# Minibinder variants against 5-formyltetrahydrofolate cyclo-ligase

The target is 5-formyltetrahydrofolate cyclo-ligase from Eubacteriales.

Target sequence: MKDKRELRKEALNIRKGLSEEEIIEKSKLITEKLISLDGFYNSKCVMAYMDFKNEVMTRFLIEHCLNLGKIVALPLIDCVDGVKKIFPYELTNQEGCLKPGTYGILEPVKEFSRKIDPKDIDLVVVPGVAFDVKGGRIGYGAGYYDIFLREVRKDCLKIGIAFDIQVFPSIPKEEHDILMDAVVTENEIYF

Starting binder sequence: MTEEEKYKEEKILLLFFVVFAISMVPDKEKVKELTEVFEKVDEPNVNLKKLYNEFKKIMDEAEI

All structures and changes in binding described here are computed predictions, not measurements.

## V19→F

V19→F is expected to reduce affinity relative to the starting binder. In the binder's first helix, V19 sits against the target's L76, L106 and V109. The phenylalanine variant cannot be placed reliably on the target, so its contacts are unknown, but the ring may be too bulky for a space that accommodates valine. V19 stays.

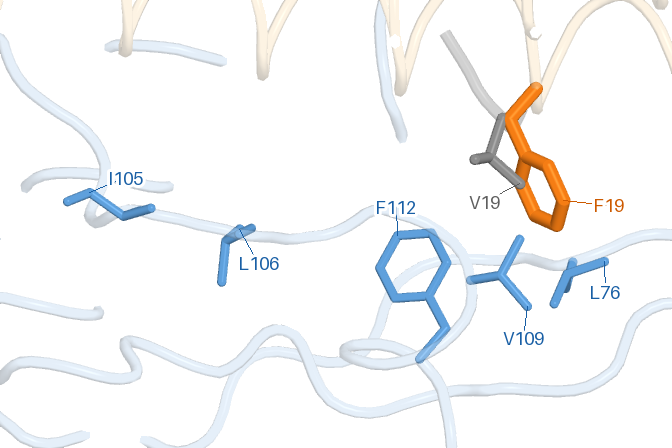
V19→F near target L76, L106 and V109, with the old side chain in gray, the new one in orange and target residues in blue. Here and below, any dashes link polar atoms that lie close in one sampled model; the text counts only contacts that most of the models share.

## F17→N

F17→N leaves predicted affinity about the same. F17, also in the first helix, rests against target M50. Asparagine keeps that contact and adds a hydrogen bond to the backbone of target D51, which may compensate for the smaller nonpolar surface. The starting binder remains the running best.

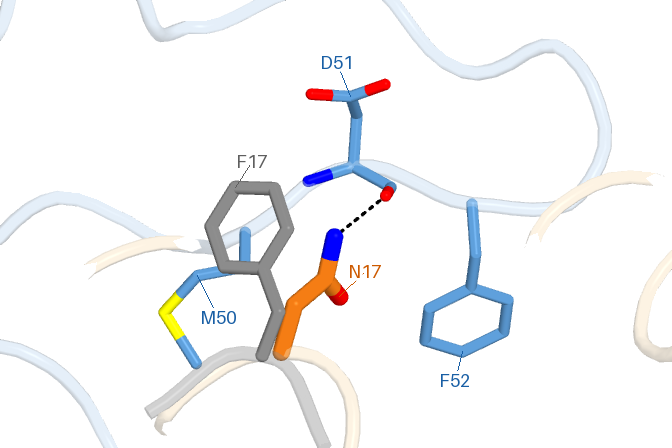
F17→N beside target M50, D51 and F52.

## S23→G

S23→G is expected to enhance affinity. The serine in the first helix lies against target I77, whereas glycine makes a backbone hydrogen bond to target K84. Elsewhere, binder F17 gains contact with target D51, and binder M59 forms a backbone hydrogen bond to target K53. Removing the side chain may let the helix settle closer to the target. This candidate becomes the running best.

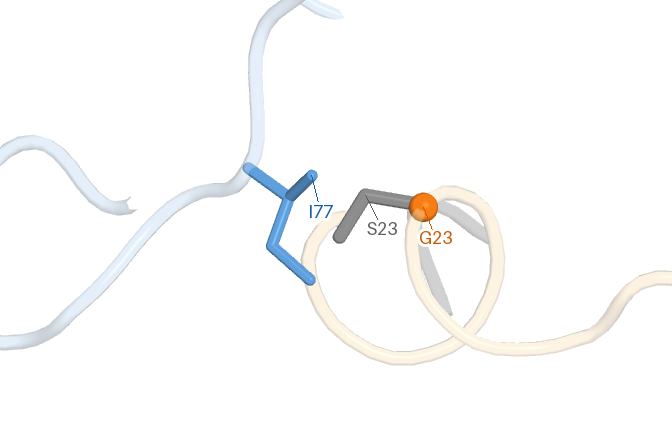
S23→G next to target I77.

## F16→E + D60→E

A large reduction in affinity is expected from F16→E + D60→E. In the running best, F16 projects from the first helix among target M50, L74, L76, Y89, L91 and V109, while D60 in the third helix only grazes target K53. The candidate has no dependable bound structure. Putting a carboxylate into that hydrophobic cluster is the likelier cause, although the two substitutions are not separated here. Neither is kept.

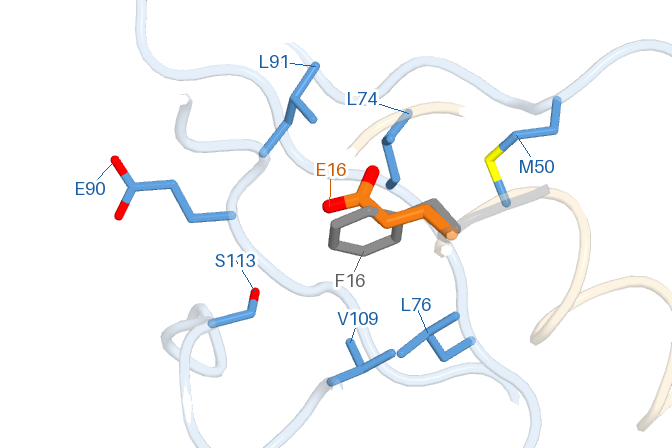
F16→E laid onto the earlier design's pose, among target residues including M50, L74, L76, L91 and V109.

## E9→R

With E9→R, predicted affinity is enhanced. Both glutamate and arginine at this first-helix position lean on target L66, so the contacts do not explain the gain. One possibility is that a positive charge is better suited to the neighborhood of target E63. R9 joins G23 in the running best.

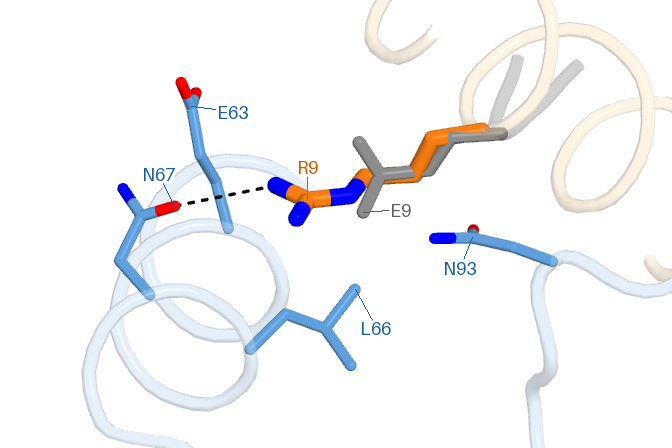
E9→R with target E63, L66, N67 and N93.

## E39→V

E39→V is expected to have little effect on affinity. Position 39 lies in the binder's second helix, and neither side chain makes a lasting contact with the target. That probably explains why exchanging a charge for a small hydrophobic group matters so little. E39 is retained.

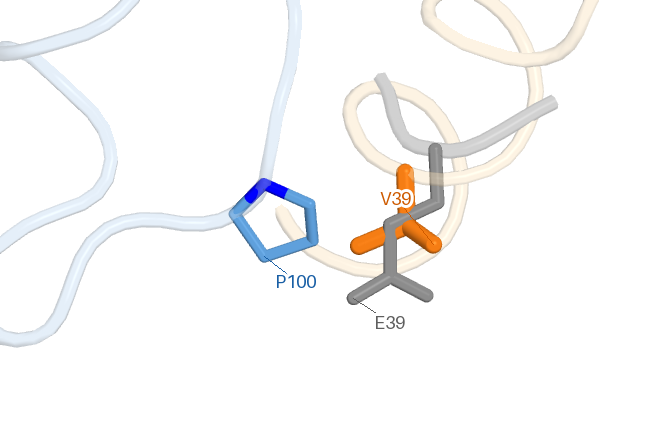
E39→V with target P100.

## L15→F

Predicted affinity holds roughly steady with L15→F. Leucine in the first helix touches target L98, and the larger ring extends this to target P108, V109 and F112. Binder E10 also gains a salt bridge to target R59, and binder D60 a backbone hydrogen bond to target K53. The added contacts bring no clear benefit, for reasons the structure leaves open, and L15 stays.

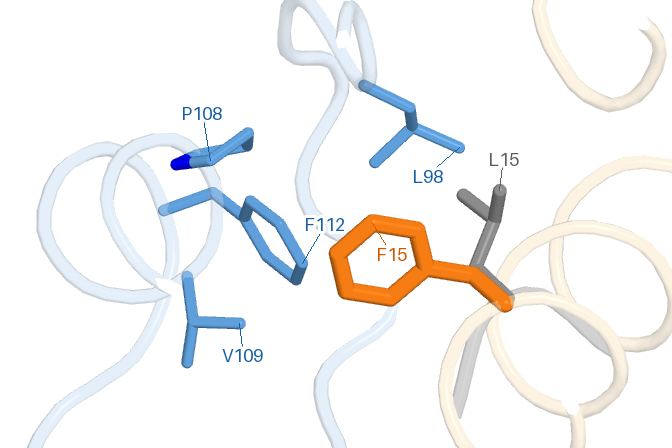
L15→F alongside target L98, P108, V109 and F112.

## L13→G

L13→G is expected to reduce affinity sharply. Binder L13 only brushes target I62, L74 and L91, and glycine retains a faint contact with L91. Such light contacts hardly account for the size of the loss. Glycine in the middle of the first helix may destabilize it or leave a gap beside binder F16. The substitution is dropped.

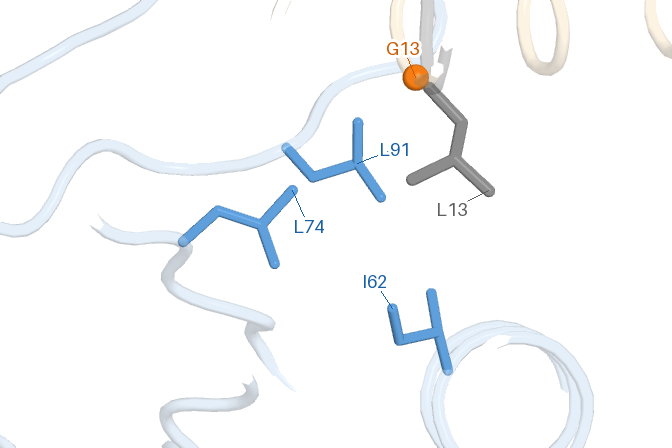
L13→G near target I62, L74 and L91.

## E10→L + F16→E

E10→L + F16→E is predicted to reduce affinity greatly. Both positions are in the first helix, where E10 has no persistent target contact and F16 nestles among target M50, L74, L76, Y89 and L91. No reliable binding arrangement emerges for the candidate. Both candidates containing F16→E fare this way, which points to the charge replacing the ring, though that substitution is never tested alone. The running best is unchanged.

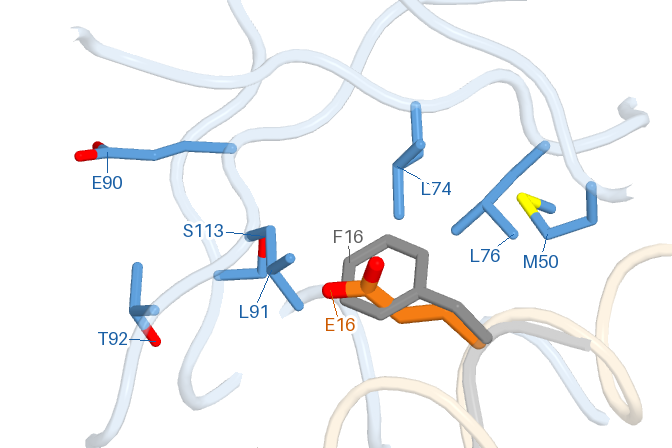
F16→E superimposed on the earlier design's pose, with target residues including M50, L74, L76 and L91.

## D42→F + A62→V

Together, D42→F + A62→V are expected to enhance affinity. In the second helix, D42 meets only target L98, while phenylalanine spreads across target L98, K99, P100 and P108. Position 62, in the binder's terminal loop, keeps its backbone hydrogen bond to target K53. Binder E10 gains a salt bridge to target R59, and binder M24 loses contact with target Y144.

An aromatic ring plausibly suits a leucine and proline surface better than aspartate does, but the gain belongs to the pair. Both substitutions enter the running best.

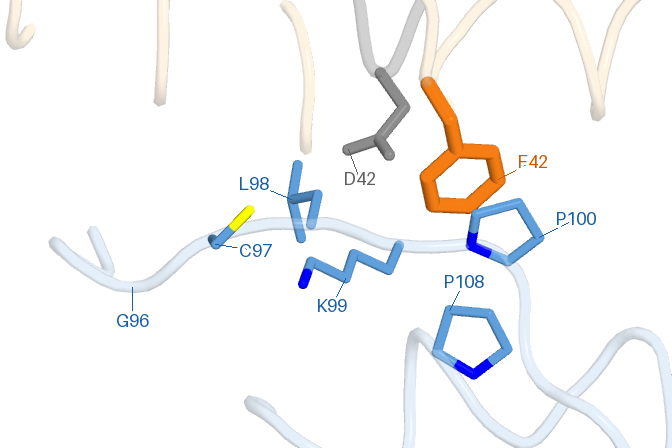
D42→F near target residues including L98, K99, P100 and P108.

## F42→P

F42→P makes little difference to expected affinity. Proline remains against target L98 and K99 but gives up the ring's contacts with target P100 and P108. Since even a residue that often disrupts helices is tolerated, the full reach of phenylalanine seems dispensable here. The running best keeps F42.

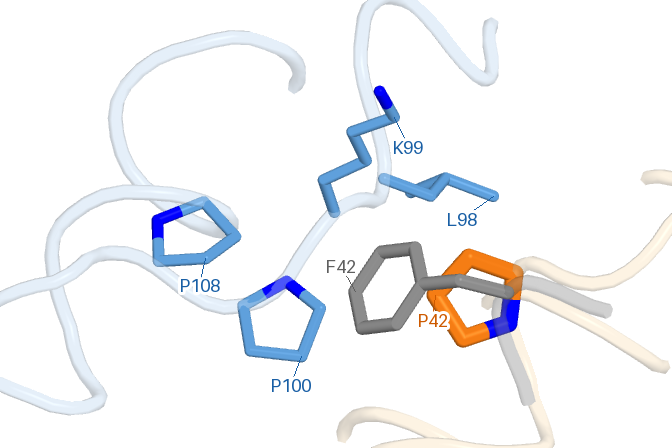
F42→P beside target L98, K99, P100 and P108.

## F38→Q + F42→M

Affinity is predicted to stay about level with F38→Q + F42→M. In the second helix, F38 lies on target I105 and P108. Glutamine instead touches target L106 and hydrogen bonds to the backbone of target G104 and L106. Methionine at 42 also meets L106, leaving the patch that F42 covers.

Binder R9 gains a hydrogen bond to target N93, while binder E10 loses its salt bridge. The new polar contacts may roughly offset the lost aromatic packing. Neither substitution is carried forward.

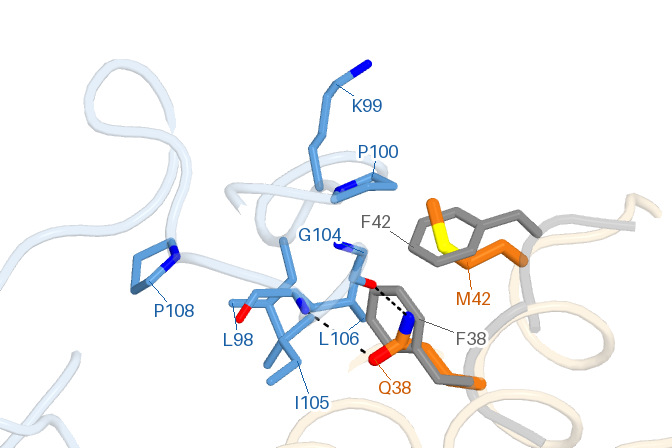
F38→Q + F42→M with target residues including L98, G104, I105, L106 and P108.

## F42→L

No appreciable change in affinity is expected from F42→L. Of the target residues under the phenylalanine ring, leucine reaches only P108. As with proline, reduced contact carries no clear cost, which again suggests a permissive position. F42 remains.

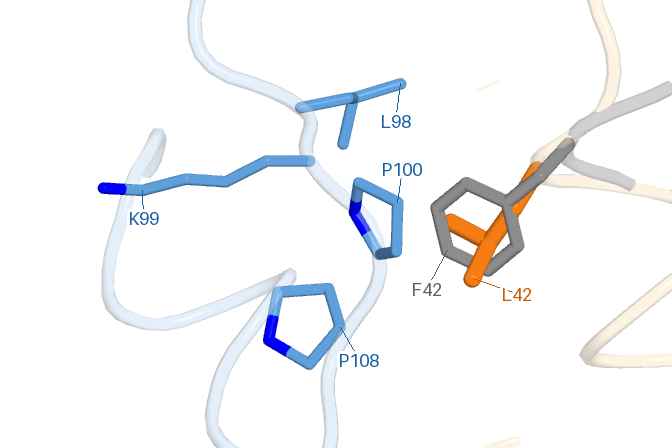
F42→L near target L98, K99, P100 and P108.

## F42→Y + V62→N

F42→Y + V62→N is expected to reduce affinity substantially. Tyrosine trades the packing of F42 for contact with target C97 and a hydrogen bond to the backbone of target L98. Asparagine at 62 loses the backbone hydrogen bond to target K53 and finds no stable replacement. New contacts from binder R9 to target N93 and from binder F38 to target P100 do not make up the difference.

The tolerance of position 42 in other candidates casts suspicion on V62→N, but a cost from the tyrosine hydroxyl cannot be excluded. Both substitutions are discarded.

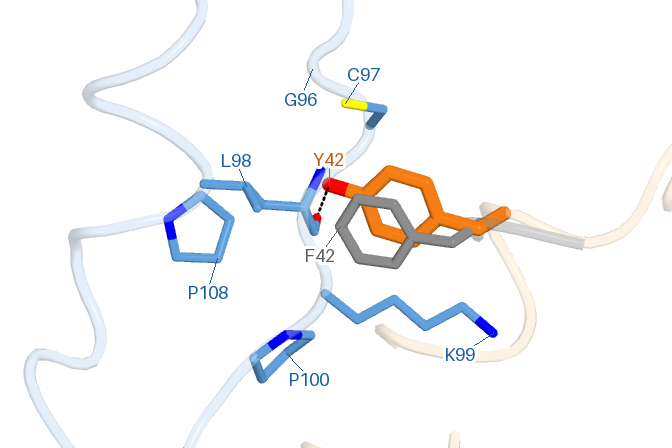
F42→Y with target residues including C97, L98, K99 and P100.

## E63→I

E63→I leaves expected affinity essentially unchanged. The binder's E63, in the terminal loop, has no consistent partner on the target, and isoleucine only skims target K53. The salt bridge from binder E10 to target R59 disappears without evident cost, suggesting that it contributes little. The binder keeps E63.

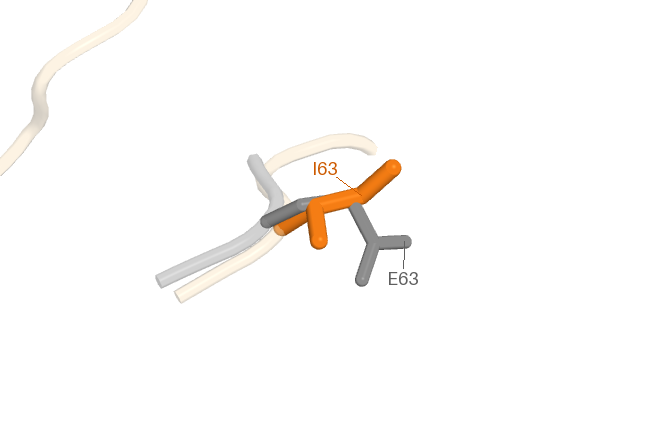
Binder substitution E63→I, with no target residue close enough to be drawn.

## M59→F

For M59→F, the prediction is a steep reduction in affinity. Both side chains reach from the third helix to target F52, so the contacts offer no explanation. Flexible methionine may fit a space that a rigid ring cannot occupy without disturbing the neighboring helices or loop. M59 is retained.

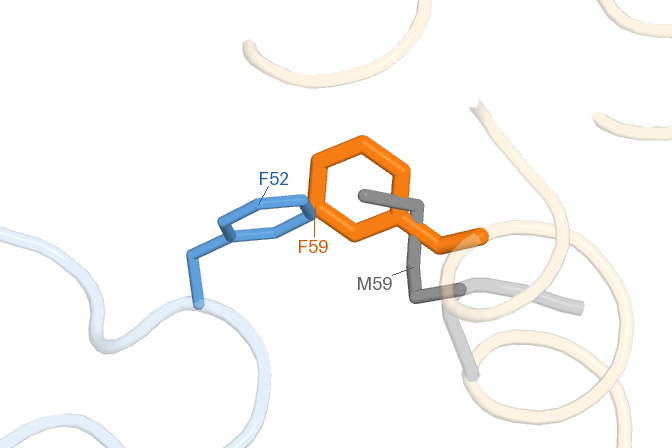
M59→F against target F52.

## F17→Q + I64→F

Enhanced affinity is expected from F17→Q + I64→F. F17 lies against target M50 and D51, and glutamine keeps the M50 contact while hydrogen bonding to the D51 backbone. At the binder's C terminus, I64 has no lasting contact, whereas phenylalanine meets target F52, K53 and Y140.

Binder R9, L13 and M24 gain contacts with target N93, M50 and Y140, respectively. Binder F16 loses contact with target M50, and binder E10 loses both its salt bridge to target R59 and a like-charge approach to target E63.

Asparagine at 17 makes the same kind of hydrogen bond without a gain in an earlier background, so the new aromatic packing at 64 may matter more, although no candidate isolates it. Both substitutions pass into the running best.

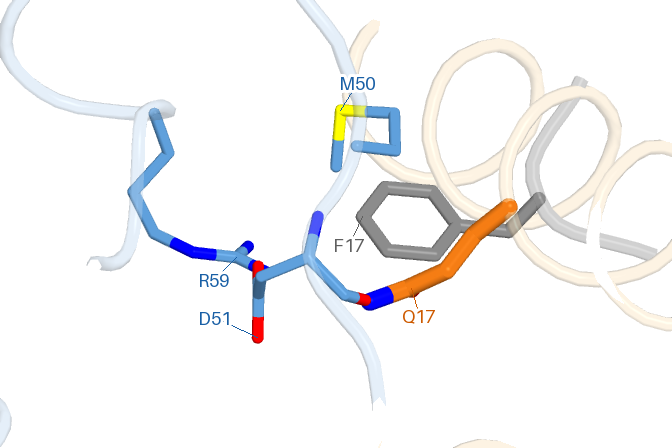
F17→Q beside target M50, D51 and R59.

## F16→A

F16→A is expected to reduce affinity by a wide margin. The ring contacts target L74, L76, Y89 and V109, while alanine scarcely reaches target M50 and L74. Binder L15 also loses contact with target F112, and binder F20 with target L76. Because alanine favors helices and adds no charge, the loss suggests that the hydrophobic bulk of F16 is itself important. F16 stays.

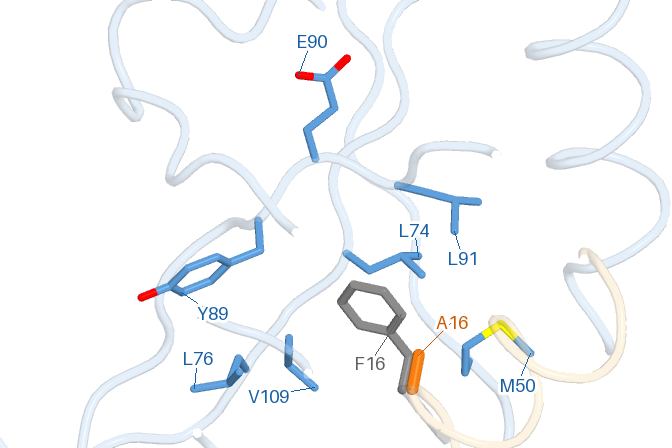
F16→A among target residues including M50, L74, L76, Y89 and V109.

## E9→R + F17→Q + S23→G + D42→F + A62→V + I64→F

The best design overall carries these six substitutions, which together are expected to enhance affinity greatly over the starting binder. Its interface is predicted with confidence.

Final binder sequence: MTEEEKYKREKILLLFQVVFAIGMVPDKEKVKELTEVFEKVFEPNVNLKKLYNEFKKIMDEVEF

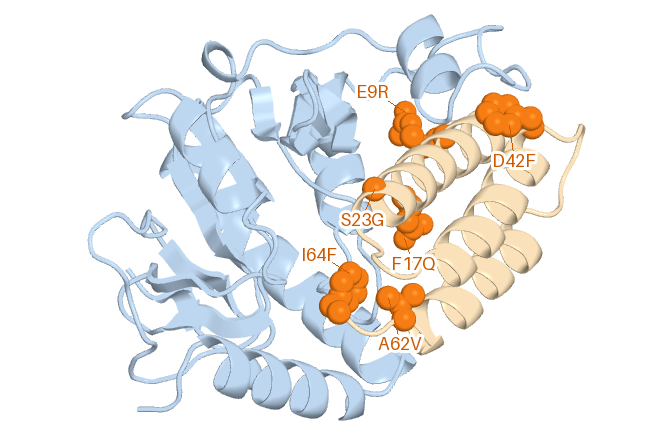
The whole final complex, with the target in pale blue, the binder in pale orange and side chains that differ from the start as orange spheres.

## What the target wants from a binder

The predictions favor a first helix with a hydrophobic face centered on a large side chain at 16, where phenylalanine meets target L74, L76, Y89 and V109. Leucine is preferred to glycine at 13, and compact valine to phenylalanine at 19. Binder F20 and M24 extend this face toward target F52 and I77, though neither is varied. Toward the ends of the face, the favored residues are arginine at 9 and glycine at 23, whose backbone bonds to target K84. Position 17 accepts either a ring or an amide against target M50.

The other favored feature is a grip on target F52 and K53 by the binder's C-terminal region. It involves flexible methionine at 59, a backbone hydrogen bond from a small nonpolar residue at 62 and probably an aromatic ring at 64, although the evidence for the last two comes from paired substitutions. In the second helix, F38 and F42 cover the target's surface around L98, I105 and P108 but tolerate several replacements. The substitutions tried at binder positions 15, 39 and 63 make little difference.

The predictions argue against a small or acidic residue at 16, glycine at 13, phenylalanine at 19 or 59, and the combination of tyrosine at 42 with asparagine at 62.